# Varying an antibody Fv against a bacterial ferredoxin

The target is the ferredoxin subunit of a bacterial non-heme iron oxygenase.

Target sequence: MSRFVTVARVDDVPENGTCGVMAEDLAIALIRSGGEVYALEDCCSHEEFPLSDGEVEAGEITCLLHGARFDLATGAPRALPAVMPVRRFDVRIDGDDIQVDLG

Starting Fv, numbered sequentially along each chain: VH: EVQLVQSGAEVKKPGSSVKVSCKASGGTSGNPVYSWVRQAPGQGLEWMGGIITLFDTTNYAQKFQGRVTITADESTSTAYMELSSLRSEDTAVYYCARWDILDSGRITLSWGQGTLVTVSS VL: NFMLTQPHSVSESPGKTVTISCTRSSGGGLKMEVYWYQQRPGSAPTTVIYRNKYLASGVPDRFSGSIDSSSNSASLTISGLKTEDEADYYCQSKDNITKLWVFGGGTKLTVL

In silico complex, binder last:
């Protein structure tokens, strides 16, 4: 069952940029690449590093912690180091609002 | 354990520039992040800017944009901060701080001893 | 840009508990990530808390940090106060849009 909630405005996330938000105790990294907005869990390790501090390039985001790269569309890791996928959230743009499906 | 040693105190004239160094020794991280923070006499801490070495990305506080340049040389484990067009209100102690990532995923945040820069005519 | 507001000073007796607040002026929906630093007179700062609640190495567990994102606030709590805890304490947080960092104005803790 879909449940979209507003988490930010479109202007909060620049192209090739990120914005870390909180939605109902979930930490979410909002990422813009190629004009599209993606939403991933804002954690590239269990406790330590916001993924939103990473660098966006070519449909991926690179974690500052150990250089792990994640696919923006799926949250799947791309290369070493071996890490778990990050949770991905569906995104909907409603006017100037970014909404995320919290399920 | 990382130790940060900064260059010595400087006395500068208005309109000149100062470049402060910050050399790291001890443990290493593949992805150090450096910050520069200043403290004017009797005042609080003020963030000036920083560099994320993995990405070679700098960010500067608006107040210092155009006057500050932050660089890092990974071959010598040394960060630099250069402040130009100095004025008397730039008199402060300048600190470097380095964010280190341990293999455990824990973070340590180390501070240098500070460098006094005095700007006077 | 947002501001971080701290009380100018707090005081409490040895053995008691004190809480130092840090309130963000705006950014209600943005993730809040707060660091706490201790600075004794004449010394460089040292790190007490990183990322809201984690103790820096060597910091005793009578120090703790917390956040309340709904109220845009963070707290540093020191229990079992000791005279060596007398210092200035600063909070710091990052603007999650601009990626710029901001310090609070600092709080002088007196242990009487």
């Amino acid at each position: 069952m879909s449940r979209f909630v507003t988490v930010a405005r479109v202007d909060d996330v620049p192209e090739n940029g990120t914005c870390g938000v909180m939605a109902e105790d979930l930490a979410i990294a909002l990422i813009r690449s190629g004009g599209e907005v993606y939403a991933l869990e804002d954690c590239c390790s269990h406790e330590e590093f916001p993924l939103s501090d990473g660098e966006v390039e070519a449909g991926e985001i690179t974690c500052l912690l150990h250089g792990a790269r994640f696919d923006l569309a799926t949250g799947a890791p791309r290369a070493l180091p071996a890490v778990m996928p990050v949770r991905r959230f569906d995104v909907r743009i409603d006017g100037d609002d970014i909404q995320v499906d919290l399920g | 354990e990382v130790q940060l040693v900064q260059s010595g105190a400087e006395v500068k004239k208005p309109g000149s520039s100062v470049k402060v160094s910050c050399k790291a020794s001890g443990g290493t991280s593949g992805n150090p992040v450096y910050s520069w923070v200043r403290q004017a006499p009797g005042q609080g801490l003020e963030w000036m800017g920083g560099i994320i070495t993995l990405f070679d990305t700098t960010n500067y506080a608006q107040k210092f944009q155009g006057r500050v340049t932050i660089t890092a040389d990974e071959s010598t484990s040394t960060a630099y901060m250069e402040l130009s067009s100095l004025r008397s209100e730039d008199t402060a102690v300048y600190y470097c701080a380095r964010w280190d990532i341990l293999d455990s995923g824990r973070i340590t945040l180390s501070w240098g001893q500070g460098t006094l820069v005095t700007v006077s005519s | 840009n947002f501001m971080l507001t701290q009380p100018h000073s707090v005081s409490e007796s040895p053995g008691k508990t004190v809480t130092i607040s840090c309130t963000r002026s705006s950014g209600g929906g943005l993730k809040m990530e707060v660091y706490w630093y201790q600075q004794r007179p004449g010394s460089a700062p040292t790190t007490v808390i990183y990322r809201n609640k984690y103790l820096a190495s060597g910091v005793p567990d009578r120090f703790s940090g917390s956040i309340d994102s709904s109220s845009n606030s963070a707290s540093l709590t020191i229990s079992g106060l000791k005279t060596e805890d007398e210092a200035d304490y600063y909070c710091q947080s990052k603007d999650n849009i601009t990626k710029l960092w901001v310090f609070g104005g600092g709080t002088k803790l007196t242990v009487l």

Every structure and outcome here comes from computer prediction, with nothing measured in a lab.

## 1. VL K99H

VL Lys99, in CDR-L3, hydrogen-bonds to target Thr18 and the backbone of target Ser52. The K99H mutant is predicted to be affinity-neutral, so the starting design remains the template, the best design so far. Histidine keeps the Thr18 bonds and loses the Ser52 bond, which appears dispensable.

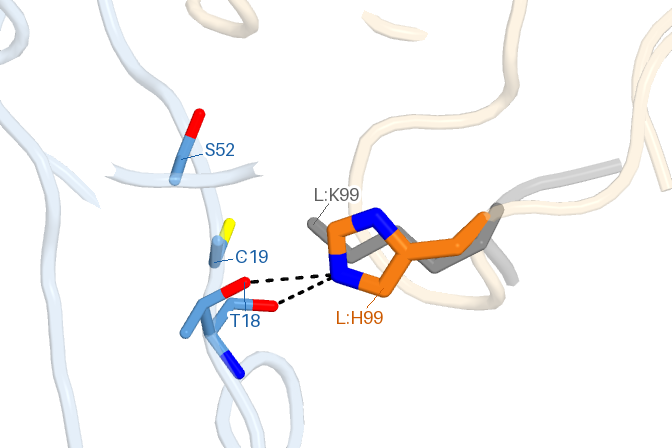
VL K99H, with the old side chain gray, the new one orange, and target Thr18, Cys19 and Ser52 blue. Only one of the repeated predictions is pictured each time, with dashes for its possible hydrogen bonds; some don't hold up in repeat predictions, and the text doesn't count them.

## 2. VH N31D, VL L30D and VL Y50H

VH Asn31 hydrogen-bonds to the backbone of target Leu64 and Leu65. VL Leu30 grazes target Cys19, Gly20 and Val21, while framework VL Tyr50 makes no consistent contact.

Against the template, this candidate's predicted binding is judged far worse. The model cannot place it reliably on the target, so contacts cannot identify the responsible change.

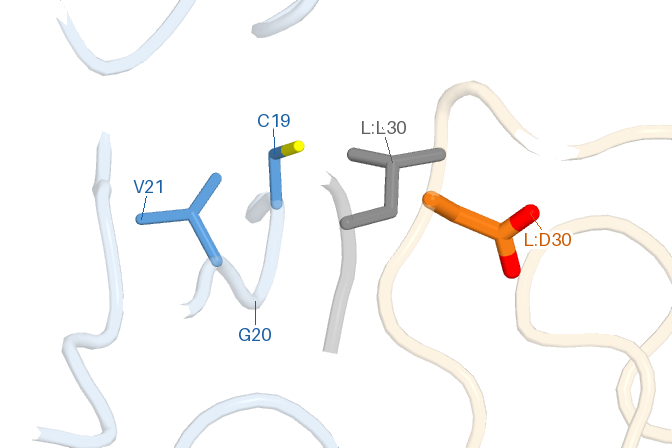
VL L30D with target Cys19, Gly20 and Val21.

## 3. VH G105H

VH Gly105, in CDR-H3, lightly touches target Phe49. With G105H in place, predicted binding falls. Histidine finds no lasting partner, although VH Leu102 and Ser104 gain hydrogen bonds to target His66 and Glu47, respectively. These contacts do not explain the decline.

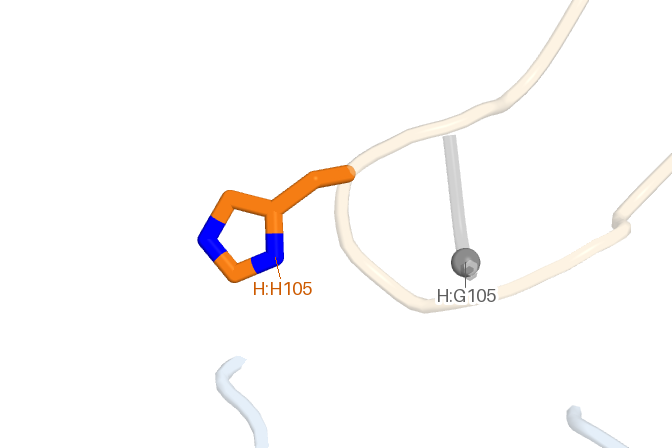
VH G105H, with the old binder laid onto the new pose.

## 4. VL L30P

VL Leu30, in CDR-L1, sits loosely against the target strand from Cys19 to Val21. After L30P, the computed affinity is much lower, and no dependable binding arrangement emerges. Proline may distort the loop where its neighbours, VL Gly29 and Lys31, pair with the target's backbone.

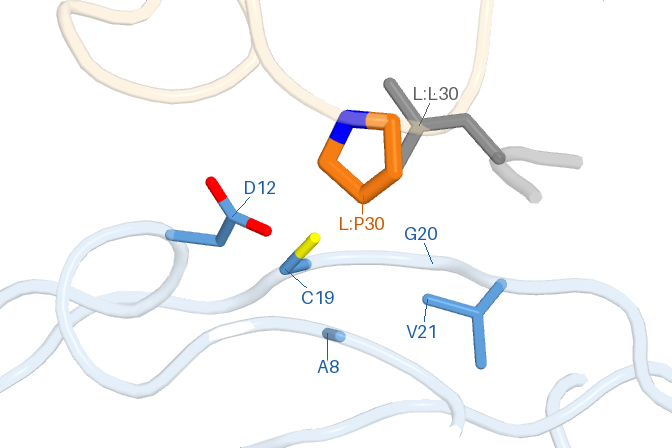
VL L30P with target Asp12, Cys19, Gly20 and Val21.

## 5. VL G29N

VL Gly29 shares a backbone-to-backbone hydrogen bond with target Met22. The prediction classes G29N as affinity-enhancing, and this candidate becomes the template.

Asparagine keeps that bond, rests against target Val7 and hydrogen-bonds to its backbone. Anchoring a second strand probably outweighs the bond VL Lys99 loses to target Ser52.

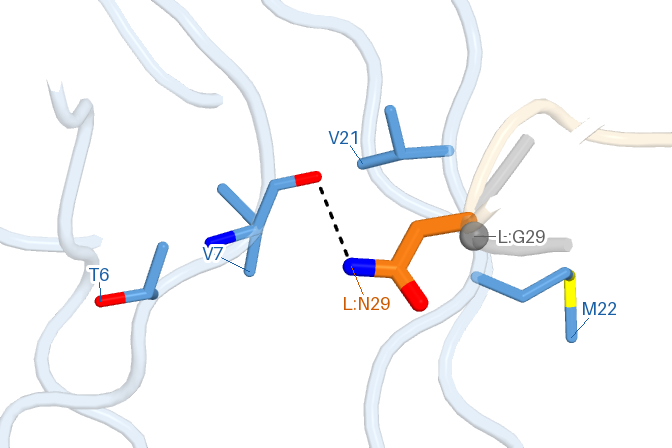
VL G29N with target Val7 and Met22.

## 6. VL K31Y

VL Lys31 lies along target Gly20, Val21 and Met22, pairs with the Gly20 backbone and forms a salt bridge with target Asp42. Compared with the template, the K31Y variant is predicted to bind worse. Tyrosine preserves the packing but neither polar interaction, suggesting that packing alone is insufficient here.

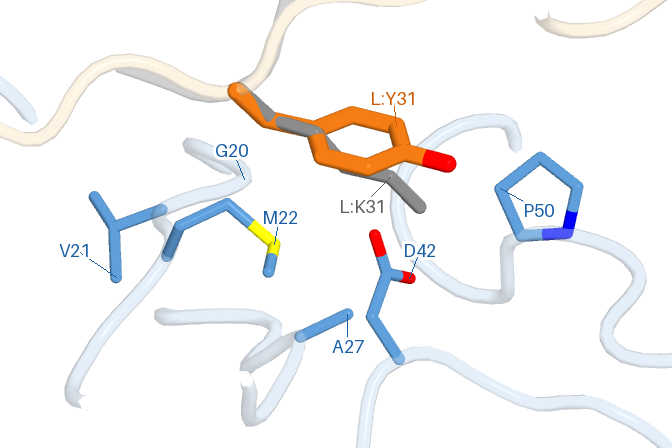
VL K31Y with target Gly20, Val21, Met22 and Asp42.

## 7. VH F55R

VH Phe55, in CDR-H2, covers target Gly54, Glu55, Thr62 and Leu64. With F55R in place, modelled binding falls.

Arginine forms salt bridges with target Glu55 and Glu57 and a hydrogen bond with Thr62. However, neither it nor VH Leu54 now packs against target Leu64, and nearby contacts shift. Charge pairs, which compete with water, seem a poor exchange for this hydrophobic contact.

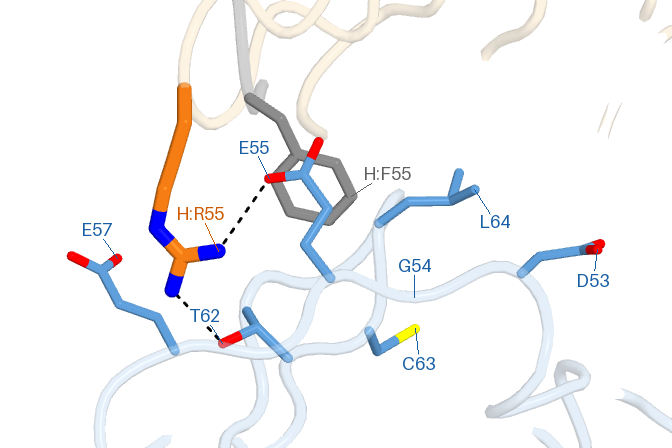
VH F55R with target Glu55, Glu57, Thr62 and Leu64.

## 8. VL N96Q

In the template, VL Asn96 of CDR-L3 only brushes target Thr18, Cys19 and Gly20. After N96Q, the predicted affinity is higher, and the change is carried forward.

Glutamine packs against target Gly20 and hydrogen-bonds to its backbone, while VL Arg51 gains a bond to the backbone of target Glu47. The extra methylene likely brings the amide within reach of the strand.

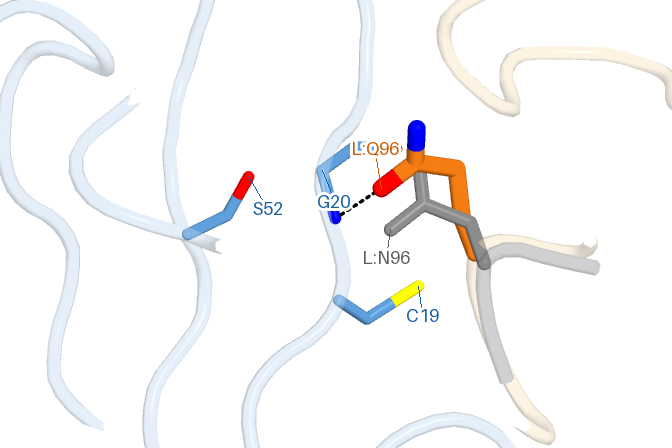
VL N96Q with target Cys19, Gly20 and Ser52.

## 9. VH V33P, VL N29V and VL R51W

VH Val33 has no regular partner. VL Asn29 engages target Val7 and Met22, and VL Arg51, in CDR-L2, hydrogen-bonds to the backbone of target Glu47 and Glu48. This mutant is predicted to be strongly affinity-reducing.

VH Pro33 meets target Leu64, and VL Trp51 spreads over target Cys43 and Glu48 to Pro50. The Val7 contacts and arginine's bonds disappear, and VH Ile101 leaves target Phe49 and Leu64. Any of these losses could contribute.

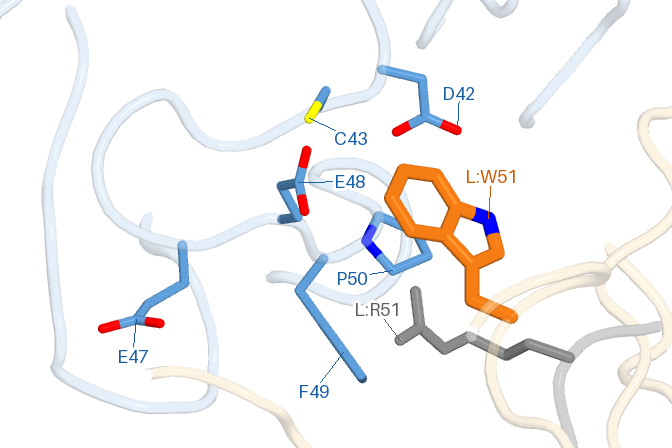
VL R51W with target Cys43, Glu48, Phe49 and Pro50.

## 10. VL Q96I

VL Gln96 touches target Gly20 and hydrogen-bonds to its backbone. Against the template, the Q96I variant's computed binding is far worse. Isoleucine packs against target Cys19 and Gly20, but its side chain cannot hydrogen-bond, the likely cost. VL Arg51 also loses its bond to target Glu47.

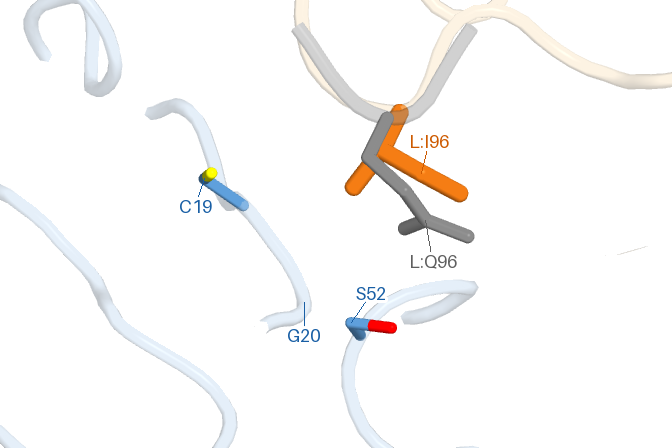
VL Q96I with target Cys19, Gly20 and Ser52.

## 11. VL Q96L

The same VL Gln96, bonded to target Gly20, now becomes leucine. With Q96L in place, predicted binding falls sharply.

Leucine retains only the packing, while VH Ile101 loses target Leu65 and VL Arg51 its bond to target Glu47. Two differently branched hydrophobic residues fare alike, which points to the missing amide.

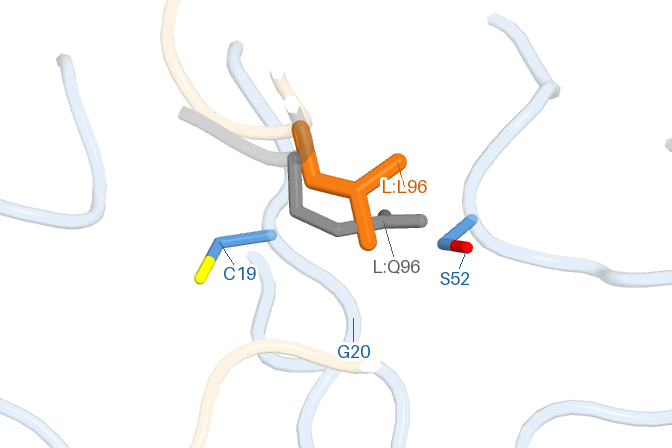
VL Q96L with target Cys19, Gly20 and Ser52.

## 12. VH S104D

VH Ser104, in CDR-H3, skims target Ser45 and Glu47. After S104D, the expected affinity is about the same, and the template keeps serine. Aspartate also stays peripheral. VL Arg51 again loses its bond to target Glu47, so that loss alone is unlikely to explain the previous two outcomes.

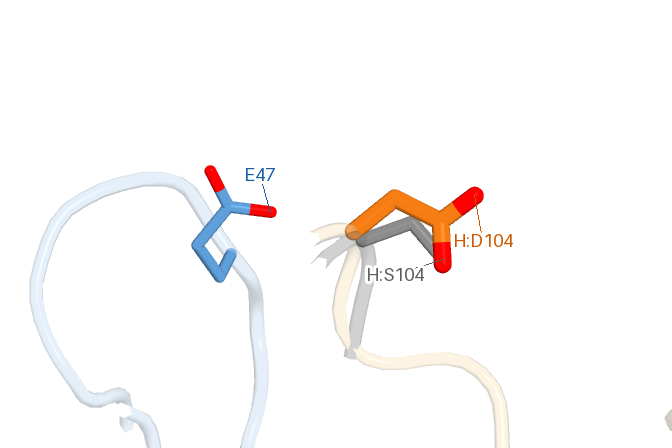
VH S104D with target Glu47.

## 13. VL R51K

VL Arg51 donates hydrogen bonds to the backbone of target Glu47 and Glu48. The prediction classes R51K as affinity-neutral, leaving the template unchanged. Lysine makes only glancing contact with that loop, implying that arginine's bonds add little.

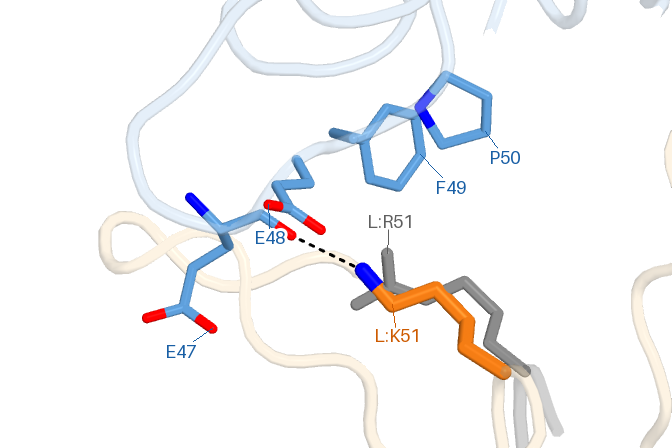
VL R51K with target Glu47, Glu48 and Phe49.

## 14. VH F55R, VH I101M and VH S104Y

VH Phe55 covers the patch around target Leu64, VH Ile101 nestles against target Phe49, Leu64 and Leu65, and VH Ser104 grazes target Ser45 and Glu47. Relative to the template, this variant's modelled binding is judged far worse.

Arginine again trades Leu64 packing for salt bridges, methionine misses Leu65, and tyrosine's backbone bonds to Glu47. VH Asp103 also comes close to the like-charged target Glu47. Lost packing and repulsion may compound the cost of F55R alone.

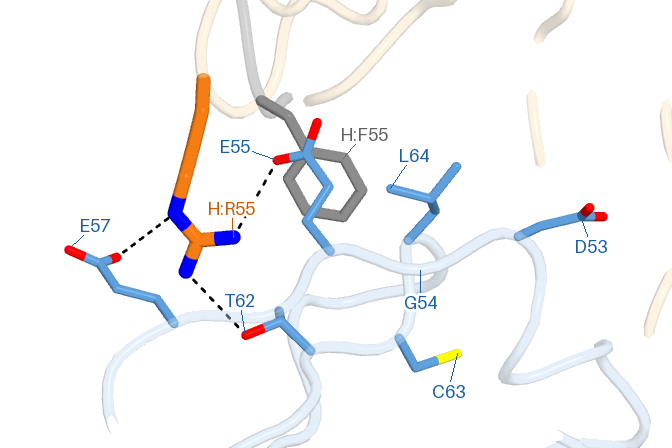
VH F55R with target Glu55, Glu57, Thr62 and Leu64.

## 15. VH S29F, VH S104D and VL L30K

VH Ser29, in CDR-H1, has no stable contact. VH Ser104 skims target Ser45 and Glu47, and VL Leu30 brushes target Cys19 to Val21. With these changes in place, predicted binding rises, and all three enter the template.

VL Lys30 packs against target Asp12 and Cys19 and forms a salt bridge with Asp12, while the new VH residues make little or no contact. VH Ile52 gains packing with target Leu64, and VH Asn31 a bond to target Leu65. VL Asn29 adds a bond to target Met22 but stops packing against Val7. Since S104D alone appears neutral, the salt bridge is a plausible cause, though no candidate isolates it.

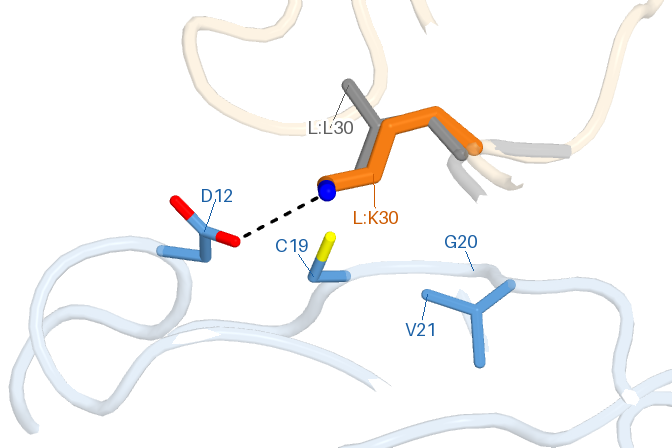
VL L30K with target Asp12 and Cys19.

## 16. VH L54I, VH F55L and VL R51W

VH Leu54 and Phe55 both press against target Leu64, and VL Arg51 bonds to target Glu47 and Glu48. After these changes, the computed affinity is much lower.

VH Ile54 disengages, VH Leu55 misses target Gly54 and Thr62, and VL Trp51 rests on target Phe49 and Pro50. Thinner CDR-H2 packing may be responsible, but so may the tryptophan shared with candidate 9.

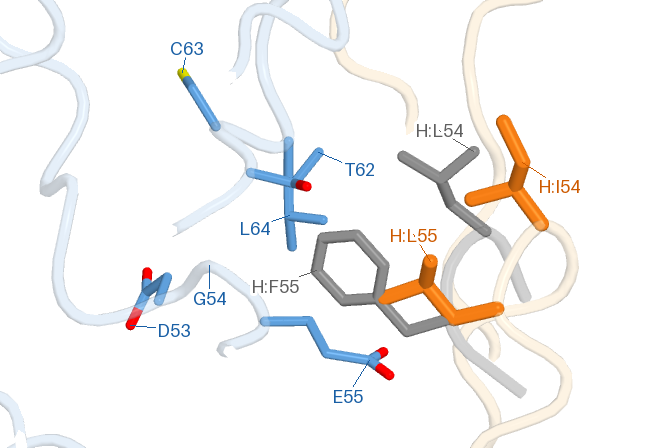
VH F55L and L54I with target Gly54, Glu55, Thr62 and Leu64.

## 17. VL E33R

VL Glu33, in CDR-L1, sits near target Asp53, another negative charge. The E33R mutant is predicted to be affinity-reducing.

Arginine forms a salt bridge with Asp53 and leans on target Pro50, while VH Asn31 loses its bond to target Leu65. The local contacts look favorable and do not explain the result.

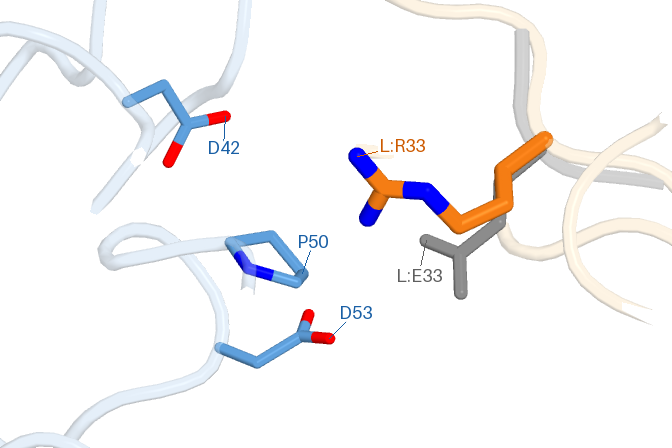
VL E33R with target Asp42, Pro50 and Asp53.

## The resulting design

Candidate 15 is the overall best, carrying VH S29F and S104D with VL G29N, L30K and N96Q. It is predicted to bind far better than the start, and its interface is modelled with confidence.

Final sequence: VH: EVQLVQSGAEVKKPGSSVKVSCKASGGTFGNPVYSWVRQAPGQGLEWMGGIITLFDTTNYAQKFQGRVTITADESTSTAYMELSSLRSEDTAVYYCARWDILDDGRITLSWGQGTLVTVSS VL: NFMLTQPHSVSESPGKTVTISCTRSSGGNKKMEVYWYQQRPGSAPTTVIYRNKYLASGVPDRFSGSIDSSSNSASLTISGLKTEDEADYYCQSKDQITKLWVFGGGTKLTVL

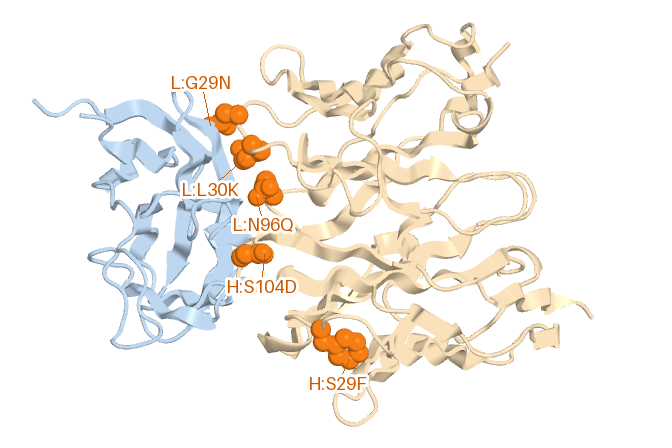
The final complex, with the target pale blue, the binder pale orange and side chains that differ from the start as orange spheres.

## What this target wants

Along the target's strands, the predictions favor polar side chains that reach the backbone: VL Asn29 at target Val7 and Met22, and VL Gln96 at target Gly20. They also favor VL Lys31 opposite target Asp42 and, less certainly, VL Lys30 opposite target Asp12.

Around target Phe49, Leu64 and Leu65, they favor hydrophobic cover from VH Leu54, Phe55 and Ile101, with the clearest evidence for Phe55. There is some latitude elsewhere, since VL K99H, VL R51K and VH S104D each leave predicted binding about level.

The predictions argue against proline at VL 30, tyrosine at VL 31, aliphatic residues at VL 96 and histidine at VH 105. They also discourage adding positive charge simply because an acidic residue is nearby: arginine at VH 55 or VL 33 finds a salt bridge yet lowers predicted affinity.